Mutations in a minibinder directed at Escherichia coli uracil-DNA glycosylase

The starting design was a helical minibinder of 70 residues, modelled with its second helix lying across several loops and helices of Escherichia coli uracil-DNA glycosylase. All structures, and every gain, loss or lack of change in binding, were estimated by computation rather than measured.

Target sequence: ANELTWHDVLAEEKQQPYFLNTLQTVASERQSGVTIYPPQKDVFNAFRFTELGDVKVVILGQDPYHGPGQAHGLAFSVRPGIAIPPSLLNMYKELENTIPGFTRPNHGYLESWARQGVLLLNTVLTVRAGQAHSHASLGWETFTDKVISLINQHREGVVFLLWGSHAQKKGAIIDKQRHHVLKAPHPSPLSAHRGFFGCNHFVLANQWLEQRGETPIDWMPVLPAESE

Starting binder sequence: QSIFSDKEIKKLAKKIKEVAKELKENGDNEELIEEMDEIADKLDSMLDSGMLTKKQEKMIMDVIYDLRNQ

Predicted complex (target, then binder):
């Protein structure tokens, strides 16, 4: 619209050699027959569904799901019909316990969160099939560090949900006077009982947004084929 | 057999339990929490893959149970 966009703020960064080399490496691997997730058309979906000016909440993930049919460019989200991953089930359990009227959906597709201003951002944007963290050494984290820095610089009053030490390190640069930073253990079954359950982050995010006069997030995920 | 090693899963399971015990006995420590999260991330990746054997899945689920009951 008439606001600053991702295109406006990332144009120079997308010309940097490290970013071009990252794209070239991924393209070369795909051309050589390596299956890379998500499909190329989906790699930047977090930015397509949530514009810079529309960001209300940032949730950081690490790298894409590496199983067939899972990743589609939004952290924690899987395509319709795909089994809901354990970390997302735990997010649903926290929602069920804290949001009146929330019922666990039978899908893990979070596009409807993104369209409301929830930036679901993995810090690494591609992965080789079956090989977790296989693209962690490419330039993705440099790029997503810049993305976080630009939100910090150009926005005000954004809620950052930083789950686990990796996300908390990525978010260390966020100005806590400009933004609302909420920290908890990761929703993984391996860590959720250390304090993700009971963290109340979905409620607290909406309370912050409402205090600022912004529309809260409807955390009930809905499929895009619904006529609503 | 899956693409994951039983030996590697056992090693990660032992290590994450040792770190969790250290945190409980000696209090929170940023370096230990970081180490625990790194190991948890590796095990989560395996769970999310859909490529574990039933034996391997049970090994990780037993760790989850043990950590929950510390």
């Amino acid at each position: 619209a008439n606001e600053l966009t991702w295109h406006d703020v990332l144009a120079e960064e997308k010309q940097q050699p490290y970013f071009l080399n990252t794209l070239q490496t991924v393209a070369s691997e795909r051309q050589s027959g390596v299956t890379i997730y998500p499909p190329q058309k989906d790699v930047f979906n977090a930015f397509r569904f949530t514009e810079l000016g529309d960001v209300k909440v940032v949730i950081l993930g690490q790298d894409p799901y590496h199983g067939p049919g899972q990743a589609h460019g939004l952290a924690f989200s899987v395509r319709p019909g795909i089994a809901i991953p354990p970390s997302l089930l735990n997010m649903y359990k926290e929602l069920e316990n804290t949001i009146p009227g929330f019922t666990r959906p039978n899908h893990g597709y979070l596009e409807s969160w993104a369209r409301q201003g929830v930036l679901l951002l993995n810090t690494v944007l591609t992965v080789r099939a079956g090989q977790a963290h296989s693209h962690a050494s490419l330039g993705w984290e440099t790029f997503t560090d810049k993305v976080i820095s630009l939100i910090n610089q150009h926005r005000e009053g954004v809620v950052f949900l930083l789950w686990g030490s990796h996300a908390q390190k990525k978010g260390a640069i966020i100005d806590k006077q400009r933004h609302h930073v909420l920290k908890a253990p990761h929703p993984s079954p391996l860590s959720a009982h250390r304090g993700f359950f009971g963290c109340n982050h979905f409620v607290l995010a909406n309370q912050w947004l409402e205090q600022r006069g912004e529309t809260p997030i409807d955390w009930m995920p809905v499929l895009p084929a619904e006529s609503e | 057999q899956s693409i994951f090693s039983d030996k590697e899963i056992k090693k990660l399971a032992k290590k994450i339990k040792e770190v969790a015990k250290e945190l409980k006995e000696n209090g929170d420590n940023e370096e230990l929490i970081e180490e625990m999260d790194e190991i948890a991330d590796k095990l989560d990746s395996m769970l999310d893959s859909g490529m574990l054997t039933k034996k391997q899945e049970k090994m990780i689920m037993d760790v989850i149970y043990d950590l929950r009951n510390q």

Binder residues A40, L43, I64 and L67 gathered around target L190. Along binder helix 2, D37, D41, D44 and S45 formed hydrogen bonds to target S165, H133, S188 and H66, respectively. Binder E34 made a salt bridge with target K169, and binder D28 with target R194.

The A40V mutation left predicted binding essentially unchanged from the starting design, which served as the initial reference. Alanine and valine both rested against target L190, suggesting that this helix 2 site had room for a slightly larger nonpolar group but gained little from it. Alanine was retained.

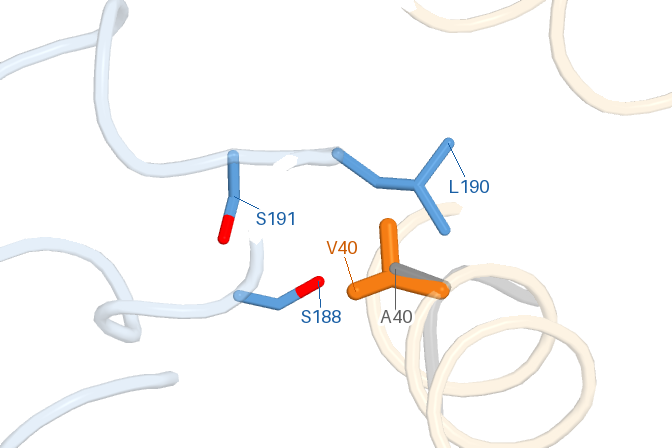
Binder mutation A40V is shown with target S188, L190 and S191, with the old side chain in gray, the new in orange and target residues in blue. Each close-up shows one of several predicted models, with close polar atoms joined by dashes; the text counts only contacts that most of the models share.

D41T also had a neutral predicted effect and was not kept. The aspartate in helix 2 had hydrogen-bonded to target H133, whereas threonine only grazed H133 and Q62. New contacts elsewhere, including binder F4 against target H66, may have offset the loss.

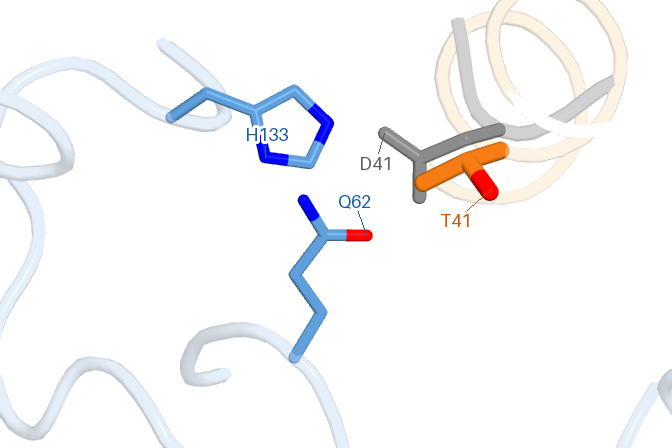
Binder mutation D41T is shown with target Q62 and H133.

Combining M36D and D44H in helix 2 made no appreciable difference to predicted binding. Binder D36 stayed against target R194, as methionine had, and added a salt bridge. H44 gave up the aspartate's hydrogen bond to target S188 and leaned on target P86, while binder S45 lost its hydrogen bonding to target H66. Gains and losses may have cancelled, and neither mutation was carried forward.

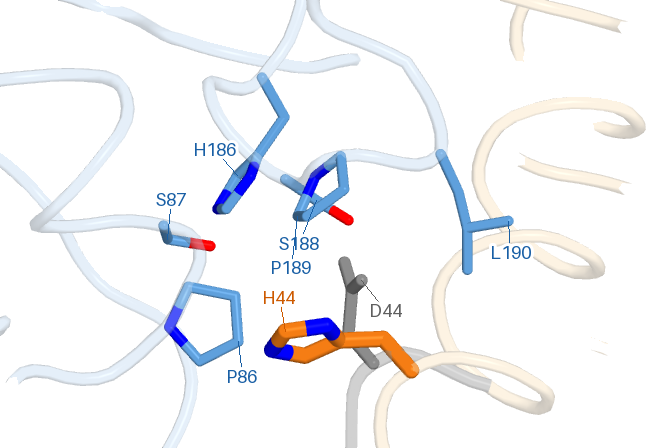
Binder mutation D44H is shown with target P86, S87, H186, S188, P189 and L190.

The D44V mutant was expected to be a weaker binder than the reference. Valine made contact with target S188 and L190 but could not reproduce the hydrogen bond to S188. Unlike aspartate or histidine, it offered no polar group to the nearby target serines, and its branched shape suits helices poorly. Either property may have contributed, and D44 stayed.

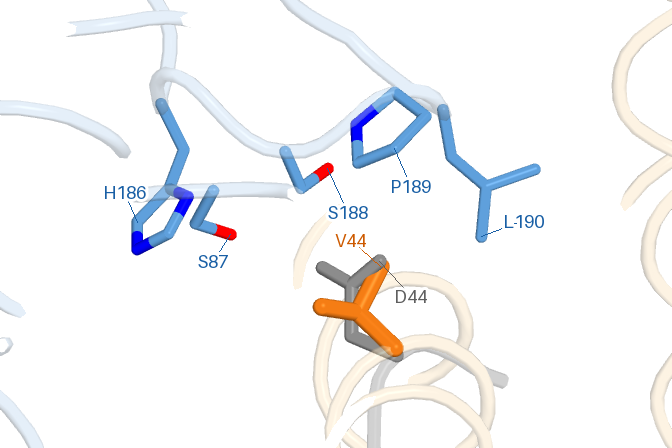
Binder mutation D44V is shown with target S87, H186, S188, P189 and L190.

With M36Y, predicted binding was greatly improved. Methionine had simply lain against target R194. Tyrosine preserved that contact and also hydrogen-bonded to the backbone of target L190. An aromatic ring offers a broad face to arginine while holding its hydroxyl in a defined position, which plausibly fastened helix 2 to this target loop. The gain came despite lost hydrogen bonding by binder S45 and R68, and this mutant became the reference.

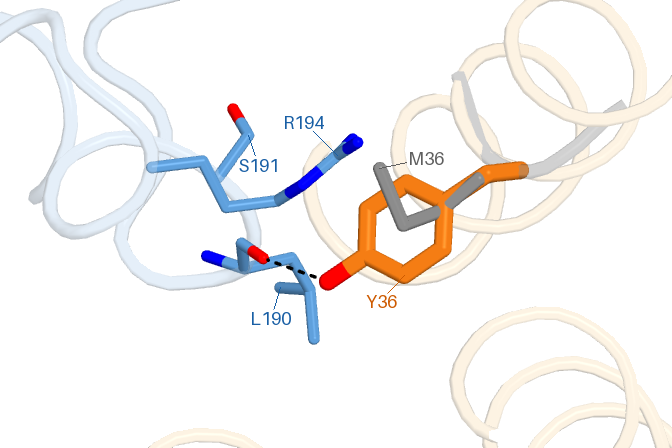
Binder mutation M36Y is shown with target L190, S191 and R194.

For L23Y together with M51L, the predicted effect was strongly negative. Position 23 in helix 1 only skimmed target R194 before and after, and position 51, in a binder loop, remained at the fringe of target H66, G67 and G130, with leucine also approaching target P68. These contacts did not explain the decline, nor could it be assigned to either mutation. Both were dropped.

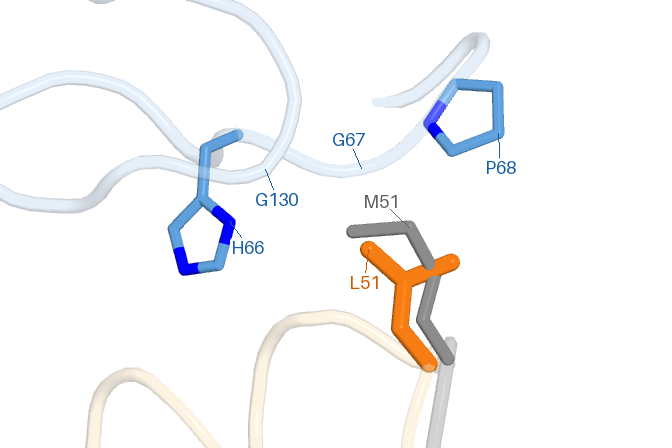
Binder mutation M51L is shown with target H66, G67, P68 and G130.

The double mutant D41Y and D48L was expected to be a slightly stronger binder. In place of the aspartate's hydrogen bond to target H133, Y41 set its ring against target Q62 and H133 and hydrogen-bonded to target D63. Farther along helix 2, L48 kept the contact with target Y65 but lost a backbone hydrogen bond to target Q70. A hydrogen-bond donor near an acid and a nonpolar group beside an aromatic ring were both reasonable matches, although their contributions were not separated. Both joined M36Y in the reference.

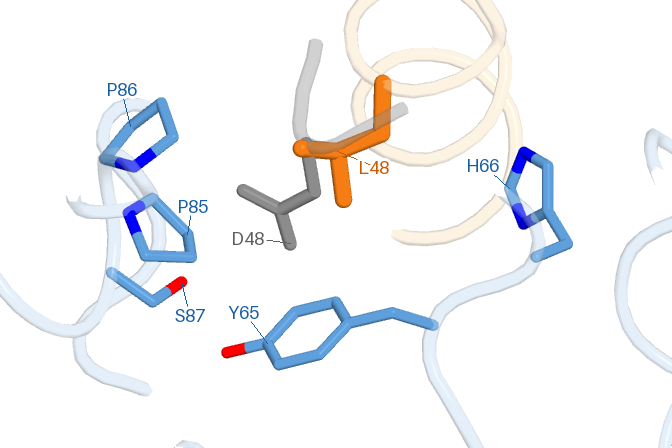
Binder mutation D48L is shown with target Y65, H66, P85, P86 and S87.

L23W reduced predicted binding. Tryptophan reached from helix 1 to lie against target R194, which leucine had hardly met. Meanwhile, binder Y36 gained a hydrogen bond to R194 and lost its contact with target S191. The bulky ring may have disturbed the seating of Y36 or the packing of the binder's own helices. Leucine was retained.

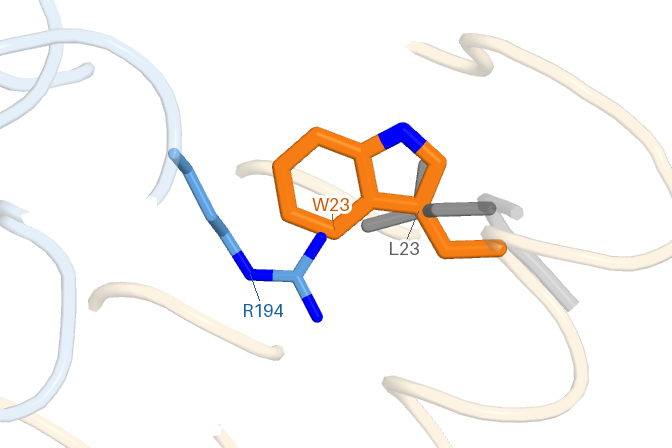
Binder mutation L23W is shown with target R194.

Introducing A40W and Y41N together sharply reduced predicted binding. In the reference, A40 sat against target L190 and Y41 engaged target Q62, D63 and H133. The mutant could not be placed reliably on the target, so its contacts were uncertain. Tryptophan may have been too large for a site that accepted alanine and valine, and asparagine may have been too short to replace tyrosine. Neither was tested alone, and neither was kept.

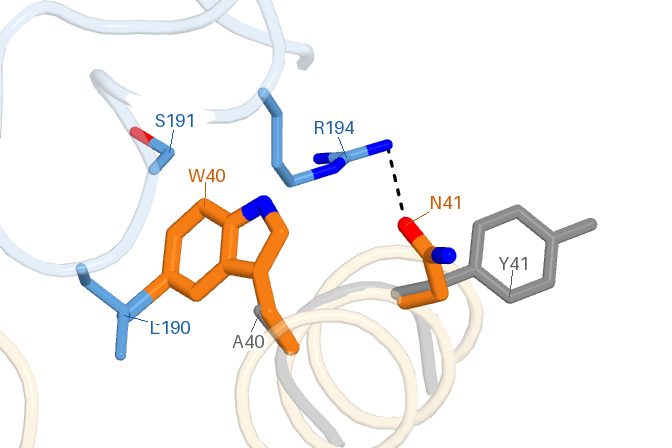
Binder mutations A40W and Y41N are shown with target L190, S191 and R194, with the old binder superimposed on the new pose.

The predicted effect of A13V was neutral. Neither side chain at this helix 1 position made a persistent contact with the target. Elsewhere, binder D28 formed a salt bridge with target R194, while binder R68 came near the likewise positive target K93. The reference remained as it was.

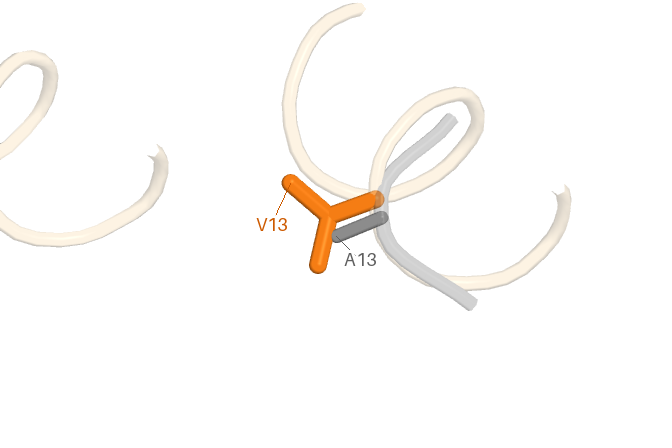
Binder mutation A13V is shown with no target residue near enough to be drawn.

A mutant carrying M51L and R68K was expected to bind about as well as the reference. Leucine, like methionine, only brushed target G130, and lysine in helix 3 took over arginine's contact with target H193. Neither conservative mutation was adopted. The tolerance of M51L here pointed toward L23Y as the cause of the earlier decline, although the backgrounds differed.

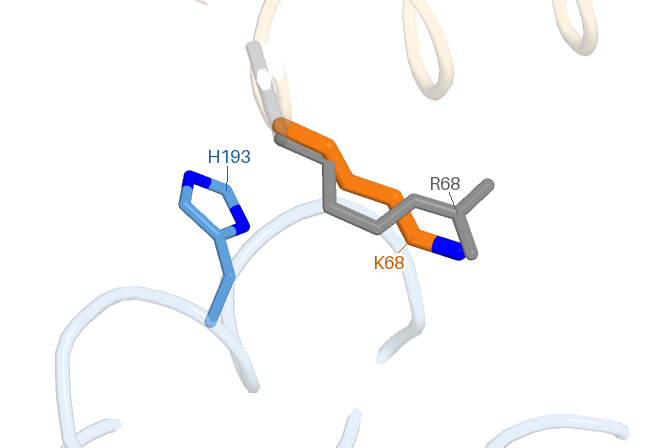
Binder mutation R68K is shown with target H193.

D44Y had a slightly positive predicted effect. In the current reference, the aspartate had only marginal contact with target S87, S188, P189 and L190. Tyrosine spread across target P86, S87, S188 and P189 and hydrogen-bonded to the side chain and backbone of S87. Its ring probably suited the prolines, while its hydroxyl supplied the polar group that valine had lacked. The mutation was added to the reference.

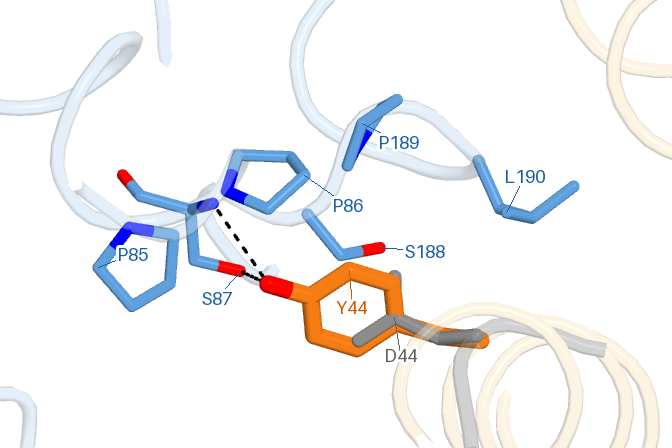
Binder mutation D44Y is shown with target P85, P86, S87, S188, P189 and L190.

Predicted binding was unchanged by I33N. Isoleucine in helix 2 had scarcely reached target S165, and the asparagine mutant made a backbone hydrogen bond to it. Binder Q1 also met target G130 and Q131, but binder Y36 lost contact with target S191. The added polar contacts apparently brought no net benefit, and isoleucine stayed.

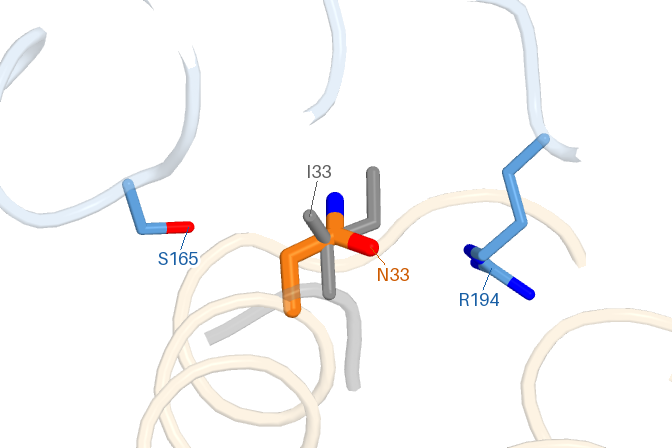
Binder mutation I33N is shown with target S165 and R194.

R68T was expected to make the binder neither stronger nor weaker. Arginine had rested on target H193, whereas the shorter threonine only grazed H193 and P189. This suggested that the contact from the end of helix 3 contributed little. The mutation was not carried forward.

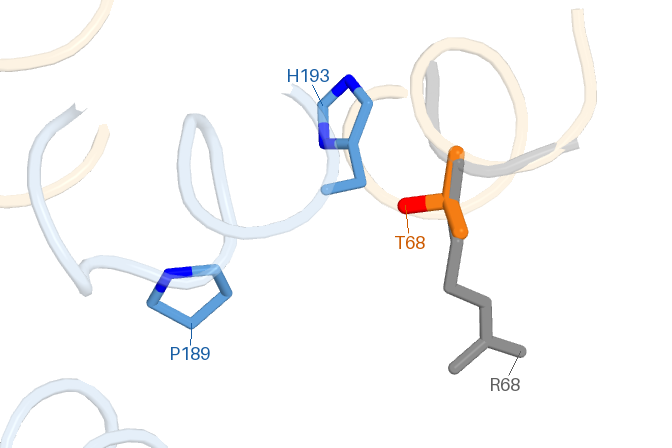
Binder mutation R68T is shown with target P189 and H193.

With S45N, predicted binding stayed about the same. Asparagine in helix 2 preserved the backbone hydrogen bond to target H66 and added packing against target H66 and A132. However, binder E34 and A40 lost their packing against target K169 and L190, respectively, which may have balanced the gain. Serine was retained.

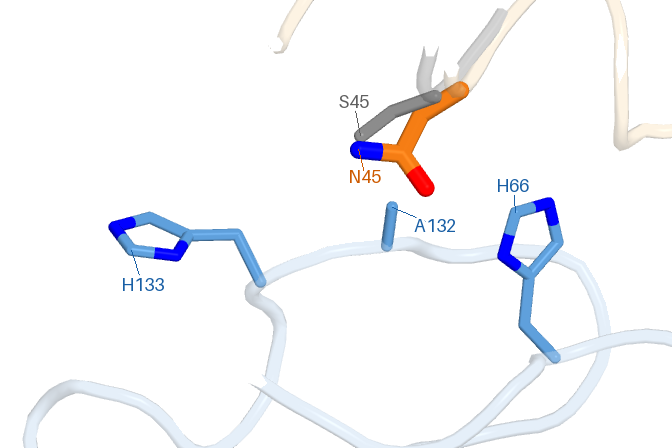
Binder mutation S45N is shown with target H66, A132 and H133.

The best design overall carried M36Y, D41Y, D44Y and D48L, all in helix 2. It was expected to be a much stronger binder than the starting design, and its interface was modelled with confidence.

Final binder sequence: QSIFSDKEIKKLAKKIKEVAKELKENGDNEELIEEYDEIAYKLYSMLLSGMLTKKQEKMIMDVIYDLRNQ

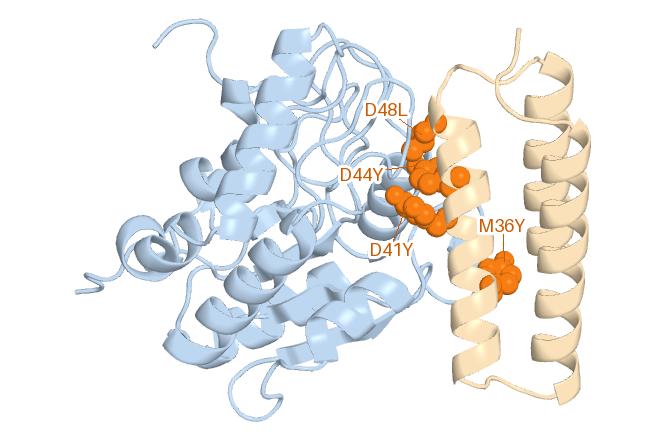
The whole final complex is shown with the target in pale blue, the binder in pale orange and the side chains of M36Y, D41Y, D44Y and D48L as orange spheres.

Against this target, the predictions favored a helix whose side chains combined aromatic packing with hydrogen bonding. The clearest preference was for tyrosine at binder position 36, lying against target R194 and bonding to the backbone of L190. Smaller gains came from Y44, bridging target P86 and P189 while bonding to S87, and from the pair of Y41, near target D63 and H133, and nonpolar L48, beside target Y65. The favored design also kept nonpolar A40, L43 and I64 around target L190, and acidic E34 and D37 at target K169 and S165, although of these only position 40 was varied, accepting a small side chain of either alanine or valine.

The predictions disfavored valine at binder position 44, large aromatic residues at position 23, and tryptophan at position 40 combined with asparagine at position 41. They were largely indifferent to the mutations tried at binder positions 13, 33, 45 and 68, even where these added contacts.